# Fitting a Nanobody to a Helical Site on a Ubiquitin-like Domain Protein

Target, a ubiquitin-like domain-containing protein from Paramecium: MGICTNKQYAQASEPPQNHRQNRLYLNYQQLANINHPLNVNHKYNNYFHIIPDTTVGKGIKMTNQYTSRLSREEWLEKRKEFWESRVEGERVYWQSIQKAIEEQDEANAQAILNACDLKLVNNSIQLLYDTSMHKYDVPVFMINEPQSFPSTKFCDAGLIQDFQETELKIKVRSNKLPQDFEIVTHTNQSVADLKTKVQESSPGIDQCRLFFKGREMKNHHLIGNYQLKDGEMVQAFM

Starting binder, a nanobody: DVQLQASGGGSVQAGGSLRLSCVASQNFSGFLALGWYRQVPGSQRERVALIFMKQTTYAGSVEGRFTISRDNAKNSIYLQMNNLKPEDSAVYYCRANGAKTYWGQGTQVTVSS

Folding the sequences together gives this model.
């Protein structure tokens, strides 16, 4: 039956112009599938969970619904980080995409994209390509709000505020020093206290960022929250 | 409706220059983007230069040689083409984008060796 052929979306993309472009377009159609292992949303699985077989939004901004572990404030910051970290593609096209997302009117949003000759995969702003066939992946959290926002900040969830005084001997690797050094600390001390000890071992350094297993250690956290064990390595960026 | 009239094409030897003009029948202030495209017979139209808001972008093959500009008082855009090459030979079309897309009728550029 032809009910599913009701054309609610914009017209199909122009036919691929050559064999190479056609192959890229077909790859983009596969990548736009939310279940594809390389779909951009999987980079954010620690924060957001896509809900299968759901729909929110309208027109080119239709997406699956999703849940968020981030509070509204953290979600807004994640969106800001996304815009600020785009090094791929061209700046003019990212600006067109951002303006289209912010535009409330469907026709105006499409006009903004059309003005830059940006093409949609599957009539969705989730994946676009430019005249050079460079792709632009837009995760769902940049397009629509989640089902709800938790009231508790993600960064604060599961933090233990009361640790026994347990001694830890840890190793520090600095980007400024040729050799590792040891620091003695305690699980009930703050990361700020640890940074002070690291800076005392590195004269002339007025700020310090510490990382454990790729996670930046926050000043107000107690060290025990990072589950460091004796002899483990913390990286210092100074 | 908006009508666009392209002009300034012609024949020139390689290394030469041409300046294309495109005049709109109405004020340009309502357009999101203004651009120049070119087409060789048997090929699809390709974008050469674009103004989107206050930013410009160029096809890689013409960057550094072509400059797009606008004159709001004359409702015109221009394409200054320097150091022309035979592969620049094409019909050049101006385009204006607002709620709708409008094309000029084209002007022929022929670059001889």
């Amino acid at each position: 039956m032809g009910i599913c052929t009701n054309k609610q979306y914009a017209q199909a993309s122009e036919p691929p112009q050559n064999h190479r472009q056609n192959r890229l377009y077909l790859n983009y159609q596969q990548l736009a599938n939310i279940n594809h292992p390389l779909n951009v949303n999987h980079k954010y699985n620690n924060y957001f969970h896509i809900i299968p077989d759901t729909t929110v939004g309208k027109g080119i901004k239709m997406t699956n619904q999703y849940t968020s572990r981030l509070s509204r404030e953290e979600w807004l910051e994640k969106r800001k980080e996304f815009w600020e970290s785009r090094v791929e593609g061209e700046r003019v096209y990212w600006q067109s995409i951002q303006k289209a997302i912010e535009e409330q009117d469907e026709a105006n949003a499409q006009a903004i994209l059309n003005a830059c000759d940006l093409k949609l995969v599957n009539n969705s702003i989730q994946l676009l390509y430019d005249t050079s066939m460079h792709k632009y992946d837009v995760p769902v959290f940049m397009i629509n709000e989640p089902q709800s926002f938790p009231s508790t900040k993600f960064c604060d969830a599961g933090l233990i505020q009361d640790f026994q005084e347990t001694e830890l001997k840890i190793k520090v690797r600095s980007n400024k020093l040729p050799q590792d050094f040891e620091i003695v600390t305690h699980t009930n001390q703050s990361v700020a206290d640890l940074k002070t000890k690291v800076q005392e071992s590195s004269p002339g350094i007025d700020q310090c960022r510490l990382f454990f297993k790729g996670r930046e250690m926050k000043n107000h956290h107690l060290i025990g929250n990072y589950q460091l064990k004796d002899g483990e390595m913390v990286q210092a960026f100074m | 409706d908006v009508q666009l009239q392209a002009s300034g094409g012609g024949s020139v030897q390689a290394g030469g220059s041409l300046r294309l003009s495109c005049v709109a029948s109405q004020n340009f202030s309502g357009f999101l983007a203004l651009g120049w495209y070119r087409q060789v017979p048997g090929s699809q139209r390709e974008r050469v230069a674009l103004i989107f808001m206050k930013q410009t972008t160029y096809a890689g093959s013409v960057e550094g040689r072509f400059t797009i500009s606008r004159d709001n008082a004359k409702n015109s855009i221009y394409l200054q083409m320097n150091n022309l090459k035979p592969e620049d030979s094409a019909v050049y079309y101006c385009r204006a984008n607002g709620a709708k897309t409008y094309w000029g009728q084209g002007t022929q550029v022929t670059v001889s060796s």

Residues are numbered sequentially along each chain, so the nanobody numbers do not follow an antibody scheme.

The site on the target is mostly helical. One stretch presents V92, Y93, Q95, S96 and K99; another presents A111, I112, A115 and C116, with D117 in the loop just after it. The surface therefore mixes small, greasy patches with polar and charged side chains around them.

The nanobody meets this site with all three of its loops and part of its framework. In CDR1, L32 packs against the target's A111, I112 and A115, and A33 sits against A115. In CDR2, L50 touches C116, F52 spans V92, S96, A115 and C116, M53 lies on K99, and Q55 hydrogen-bonds to Q95. The framework residue R47 forms a salt bridge with D117, hydrogen-bonds to Y93 and to the backbone of C116, and packs on Y93; Y37 also hydrogen-bonds to D117. In CDR3, R95 forms a second salt bridge with D117 and a hydrogen bond to the backbone of A115, while N97 packs on A115.

Both the structures and the effects described here are computed, with each complex predicted and then judged at its interface; nothing has been measured. Each edit is made on the template, the best design so far, and an edit joins the template only if it is predicted to improve it.

## 1. L32G

With L32G introduced, the predicted affinity of the binder for the target falls sharply. In the template, the CDR1 residue L32 packs on the target's A111, I112 and A115. Glycine has no side chain to offer them, and the model finds no reliable placement for the variant. The likely reason is the loss of hydrophobic bulk. The template keeps L32.

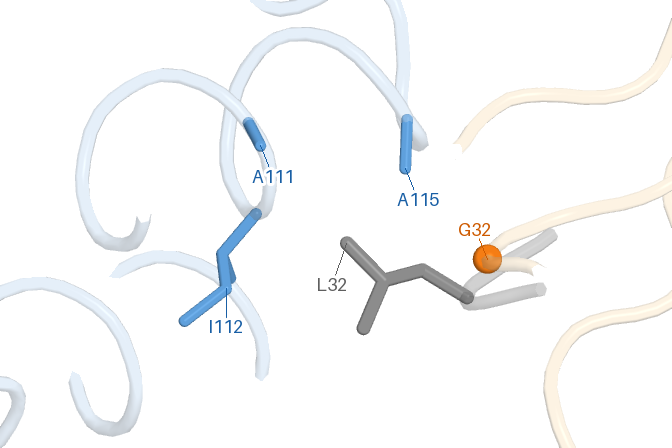
Binder edit L32G near the target's A111, I112 and A115, with the old side chain in gray, the new one in orange and the target in blue; the variant is laid onto the earlier design's pose. Each close-up shows one of several predicted models, with close polar atoms joined by dashes; only those that persist from model to model count as bonds in the text.

## 2. F52V

With F52V in place, the binder is predicted to underperform the template by a wide margin. F52, in CDR2, reaches four target residues: V92, S96, A115 and C116. Valine is also hydrophobic, but it is much smaller and has no ring. It probably cannot cover the same area, and no dependable pose emerges from which to read its contacts. F52 stays.

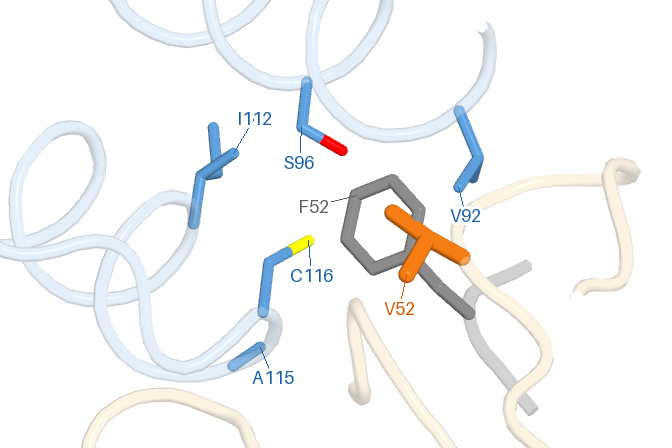
Binder edit F52V, shown with the target's V92, S96, I112, A115 and C116.

## 3. F52I

It is F52I that is being evaluated, and the resulting binder is predicted to be a far looser binder of the target than the template. Here the model does give a pose, and it shows what goes missing. I52 packs only on the target's A115, giving up V92, S96 and C116. Elsewhere, the binder's R47 loses its salt bridge with D117 and its hydrogen bond to the backbone of C116, and L50 no longer packs on C116. Isoleucine seems too small to replace the aromatic ring. The template is unchanged.

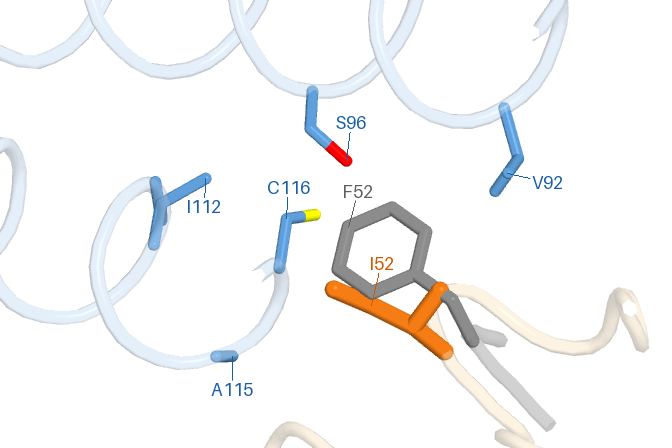
Binder edit F52I, shown with the target's V92, S96, I112, A115 and C116.

## 4. L32V

With L32V introduced, the affinity of the binder for the target is predicted to fall steeply. This edit returns to CDR1, where L32 covers the target's A111, I112 and A115. Valine keeps the hydrophobic character but is shorter than leucine, and the complex is no longer predicted with any certainty. Reach, as well as greasiness, may therefore matter here. L32 remains in the template.

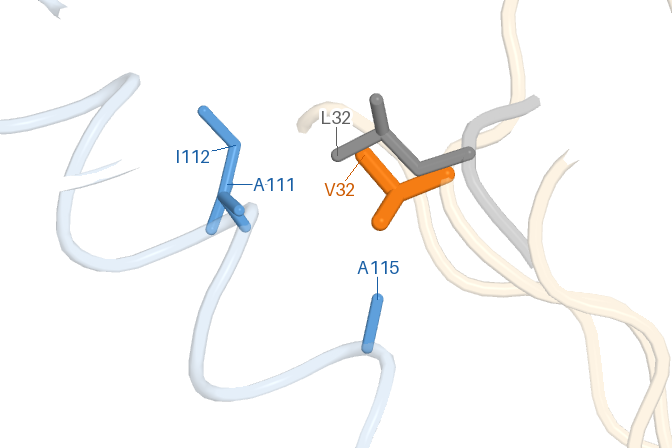
Binder edit L32V near the target's A111, I112 and A115, with the variant laid onto the earlier design's pose.

## 5. F52W

With F52W in place, the binder is expected to underperform the template heavily. Tryptophan keeps an aromatic ring at position 52 but makes it larger. The phenylalanine already fills a space bordered by the target's V92, S96, A115 and C116, and the model cannot settle the bulkier side chain there with confidence. A plausible reading is that the added size does not fit. The edit is dropped.

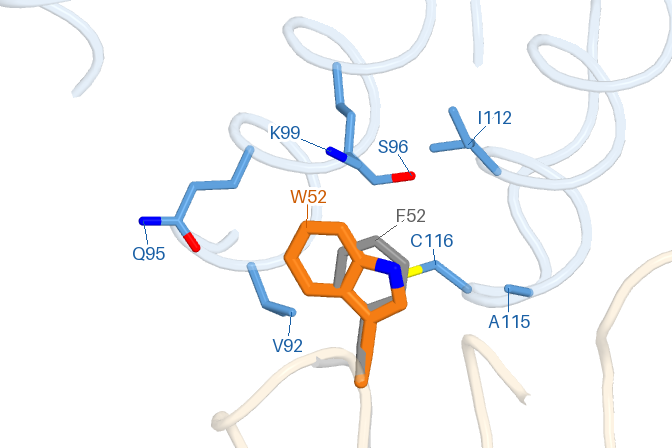
Binder edit F52W, shown with the target's V92, Q95, S96, K99, I112, A115 and C116; the variant is laid onto the earlier design's pose.

## 6. F52M

It is F52M that is being evaluated, and the resulting binder is modelled as a much looser binder of the target than the template. Methionine is long, flexible and hydrophobic, so it could in principle reach the residues that F52 touches: V92, S96, A115 and C116 on the target. Yet the prediction offers no trustworthy arrangement. Perhaps a flexible chain is a poor substitute for a flat, rigid ring. F52 stays in the template.

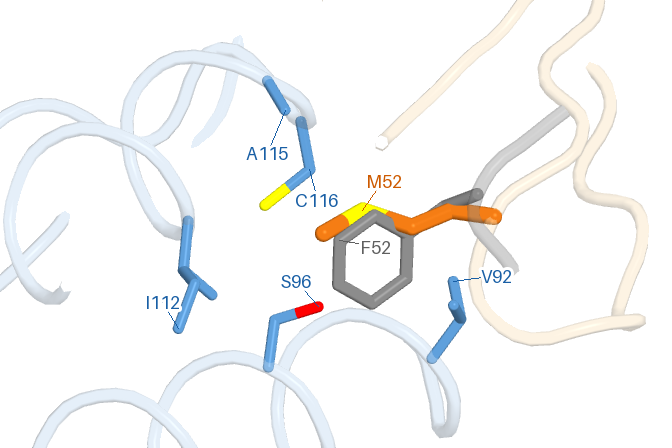
Binder edit F52M, shown with the target's V92, S96, I112, A115 and C116.

## 7. L32Y

With L32Y introduced, the predicted affinity of the binder for the target rises. Y32 still packs on the target's A111 and I112, though no longer on A115. Nearby, the binder's F52 gains contact with I112 while losing A115, and Q55 now packs on Q95. Tyrosine's larger aromatic side chain probably suits this hydrophobic patch, and the CDR2 contacts rearrange along with it. L32Y is carried forward, so the template now has Y32.

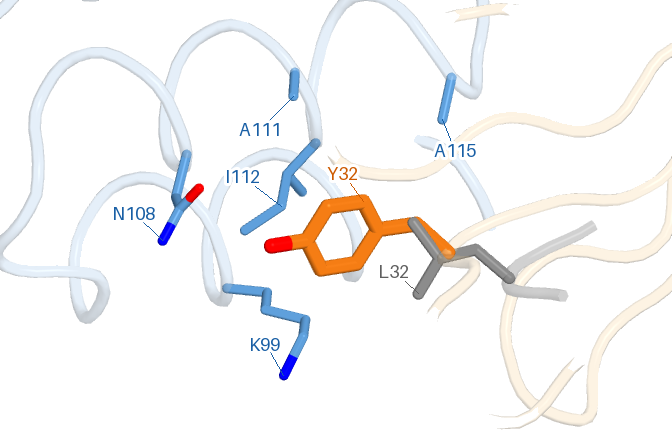
Binder edit L32Y, shown with the target's K99, N108, A111, I112 and A115.

## 8. M53T

With M53T in place, the binder is predicted to fall far short of the template. M53, in CDR2, lies along the target's K99. Threonine is shorter and more polar, and with it the model loses its grip on how the two proteins meet. The simplest inference is that threonine cannot reach K99 as methionine does. M53 is kept.

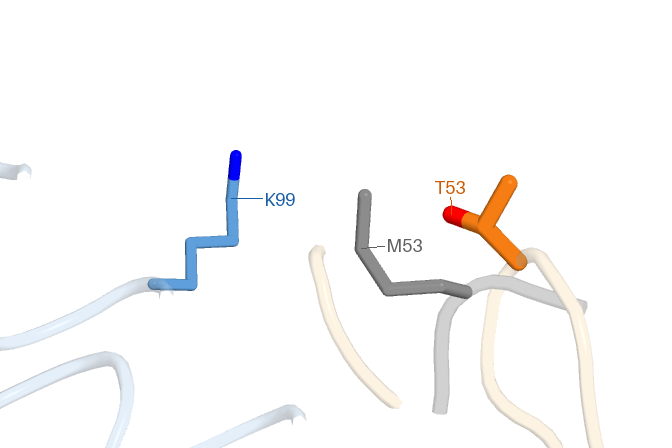
Binder edit M53T near the target's K99, with the variant laid onto the earlier design's pose.

## 9. F52L

It is F52L that is being evaluated, and the resulting binder is predicted to be a far looser binder of the target than the template. In the Y32 template, F52 packs on the target's V92, Q95, S96, I112 and C116. Leucine is hydrophobic but lacks the ring, and its pose cannot be trusted. As with the other aliphatic replacements here, it probably fills too little of the space. The edit is not carried forward.

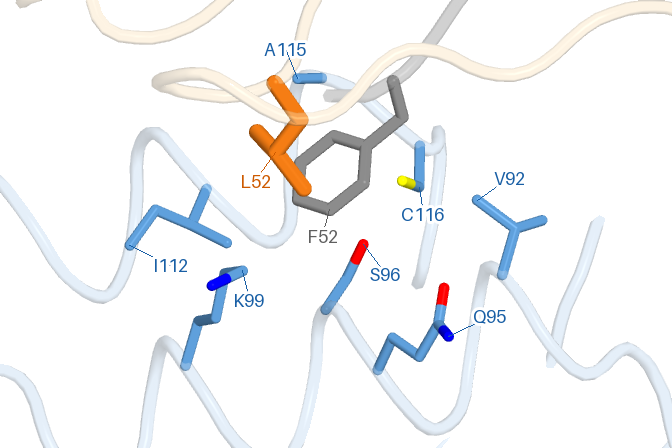
Binder edit F52L, shown with the target's V92, Q95, S96, K99, I112, A115 and C116.

## 10. A33V

With A33V introduced, the affinity of the binder for the target is predicted to drop sharply. A33 sits in CDR1 beside Y32 and packs on the target's A115, one small side chain against another. Valine adds only a little bulk, yet the predicted complex becomes unreliable. The likely explanation is that there is little room to spare at this contact. The template keeps A33.

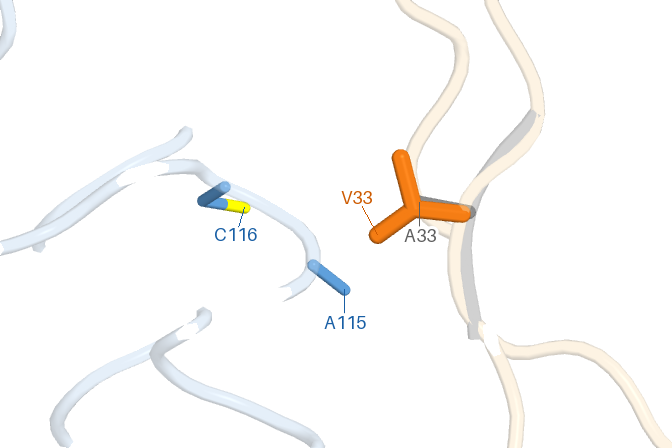
Binder edit A33V near the target's A115 and C116, with the variant laid onto the earlier design's pose.

## 11. T101E

With T101E in place, the binder is predicted to match the template. T101, in CDR3, lies at the margin of the interface, with only slight contact to the target's N6 and N114. E101 is just as peripheral, grazing N114 alone. The binder's R95 moves its hydrogen bond from the backbone of A115 to that of N114. The new negative charge gains no salt bridge, which may be why little changes. Offering no clear gain, the edit is left out.

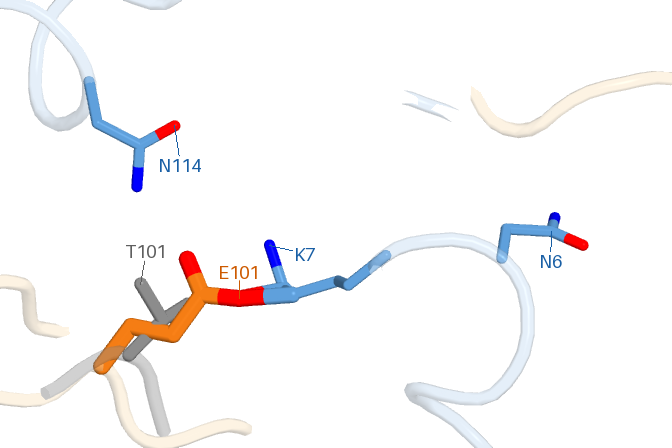
Binder edit T101E, shown with the target's N6, K7 and N114.

## 12. Y32T

It is Y32T that is being evaluated, and the resulting binder is expected to be a much looser binder of the target than the template. The edit replaces the tyrosine that packs on the target's A111 and I112. Threonine has a hydroxyl group too, but no ring and far less bulk, and the model reaches no firm pose. This suggests that the aromatic ring, more than the hydroxyl, is what serves this patch. Y32 stays.

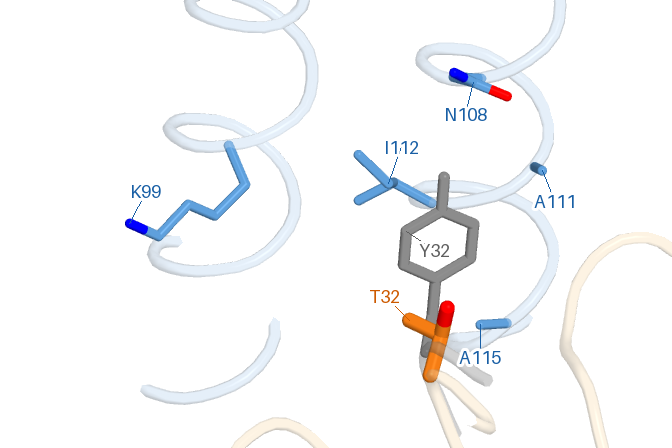
Binder edit Y32T, shown with the target's K99, N108, A111, I112 and A115.

## 13. L50N

With L50N introduced, the predicted affinity of the binder for the target falls a long way. L50, at the start of the CDR2 contacts, packs on the target's C116. Asparagine is close to leucine in size but polar, and the interface is no longer predicted with confidence. A polar group probably sits badly against this hydrophobic contact. The template holds on to L50.

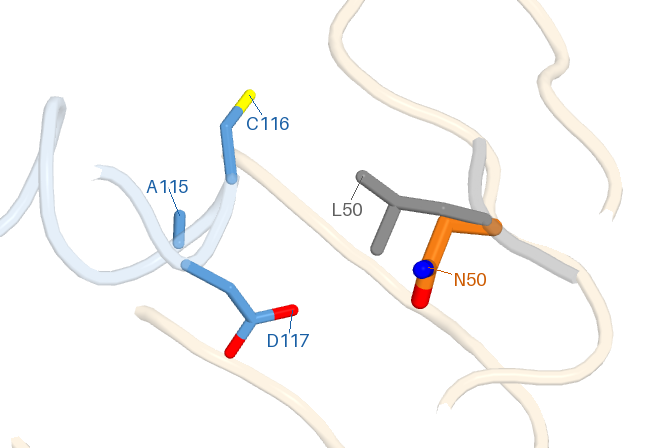
Binder edit L50N near the target's A115, C116 and D117, with the variant laid onto the earlier design's pose.

## 14. F52Y

With F52Y in place, the binder is predicted to trail the template badly. The contacts of Y52 alone would not suggest this: it packs on the target's V92, S96, A115 and C116, and adds a hydrogen bond to S96. But the whole pose shifts. M53 gains packing on V92 and Q95, while R47 loses its packing on Y93, Q55 its packing on Q95, and T57 its hydrogen bond to E90. The extra hydroxyl may be accommodated only at the expense of these neighbors. F52 is retained.

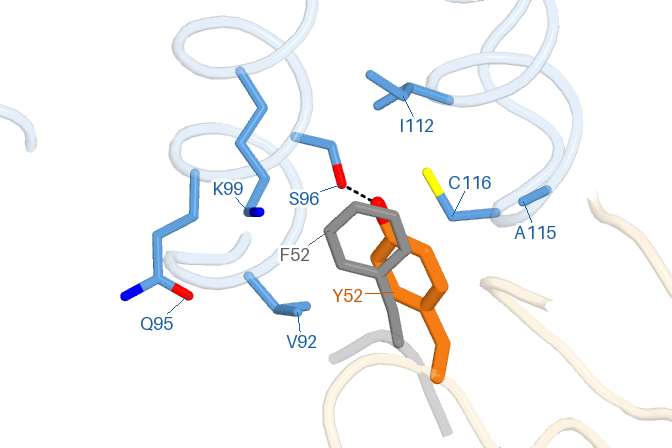
Binder edit F52Y, shown with the target's V92, Q95, S96, K99, I112, A115 and C116.

## 15. Q55L

It is Q55L that is being evaluated, and the resulting binder is predicted to be a tighter binder of the target than the template. Q55, in CDR2, packs on the target's V92 and Q95. L55 keeps both and adds R91, while the binder's M53 also comes to pack on Q95. Leucine's hydrophobic side chain probably suits V92 better than a polar amide does. Q55L is carried forward, so the template now has both Y32 and L55.

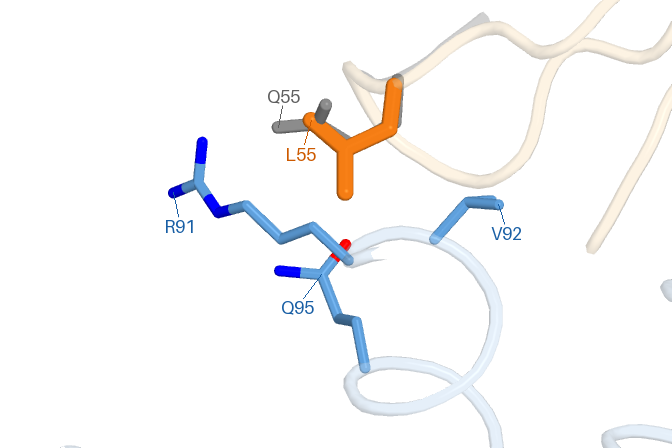
Binder edit Q55L, shown with the target's R91, V92 and Q95.

## 16. A99L

With A99L introduced, the affinity of the binder for the target is predicted to hold steady. A99, in CDR3, makes only marginal contact with the target's A111. The longer L99 packs on N108 instead. That is a new contact, but a hydrophobic side chain against a polar asparagine may bring little benefit. The template goes on without this edit.

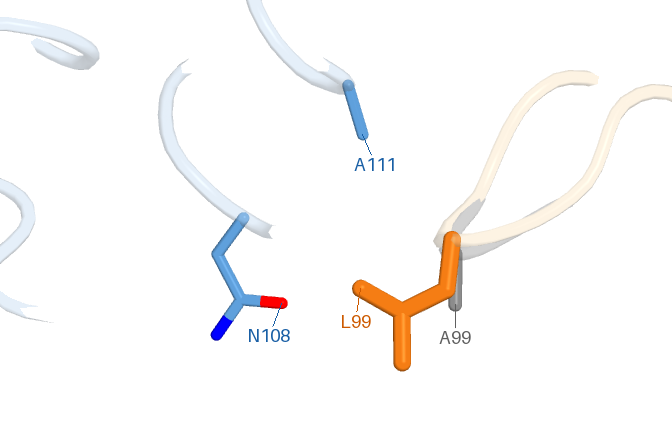
Binder edit A99L near the target's N108 and A111, with the old binder laid onto the new pose.

## 17. M53E

With M53E in place, the binder is predicted to perform on a par with the template. M53 packs on the target's Q95 and K99. E53 engages the same two residues differently, with a hydrogen bond to Q95 and a salt bridge to K99, and the binder's F52 gains packing on K99. The polar contacts seem to make up for the lost packing without clearly surpassing it. M53 remains.

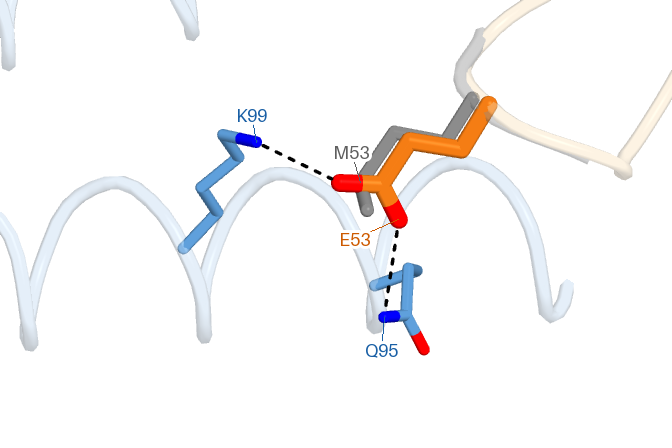
Binder edit M53E near the target's Q95 and K99, with the old binder laid onto the new pose.

## The final design

The best design overall is the template carrying L32Y and Q55L, and it is predicted to be far better than the starting binder. Each edit was predicted to help when it was added, though Q55L was tried only with Y32 already present.

Final binder: DVQLQASGGGSVQAGGSLRLSCVASQNFSGFYALGWYRQVPGSQRERVALIFMKLTTYAGSVEGRFTISRDNAKNSIYLQMNNLKPEDSAVYYCRANGAKTYWGQGTQVTVSS

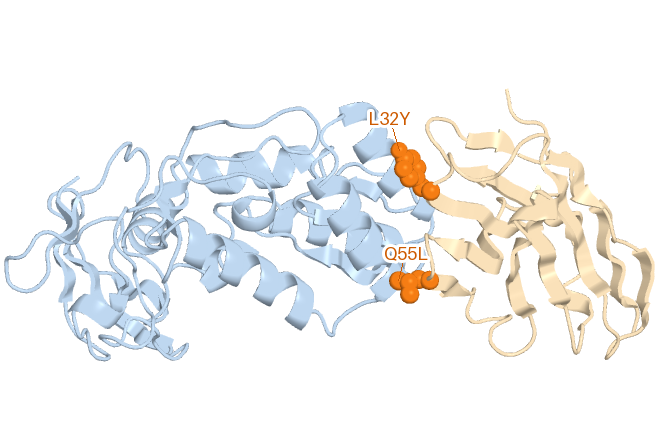
The whole final complex, with the target in pale blue, the binder in pale orange and the side chains that differ from the starting binder as orange spheres.

## What this target wants from a binder

The predictions favor a hydrophobic core in CDR1 and CDR2, set against the target's two helical stretches. Position 52 is the most demanding. Phenylalanine is preferred there over valine, isoleucine, leucine, methionine, tryptophan and tyrosine, so the advice is to keep exactly that ring: neither smaller, nor larger, nor carrying a hydroxyl.

Position 32 wants a large side chain over the target's A111 and I112. Tyrosine is favored over leucine, while glycine, valine and threonine are best avoided. Position 33 should stay small against A115, since even valine is predicted to be costly. Position 50 favors leucine beside C116, and polar asparagine is disfavored.

At position 55, leucine is favored over glutamine, in keeping with its packing on R91, V92 and Q95. Position 53 calls for a side chain that can reach K99. Methionine does so by packing and glutamate by charge, with similar predicted results, whereas threonine fares poorly.

The polar anchors around D117 deserve protection. R47 and R95 both form salt bridges with it, and Y37 adds a hydrogen bond. None of these three was edited, so their importance is inferred from their contacts, and from the weak F52I variant, where R47 loses its salt bridge along with other contacts. At the CDR3 edge, positions 99 and 101 tolerate the single changes tried, but those changes bring no clear predicted gain.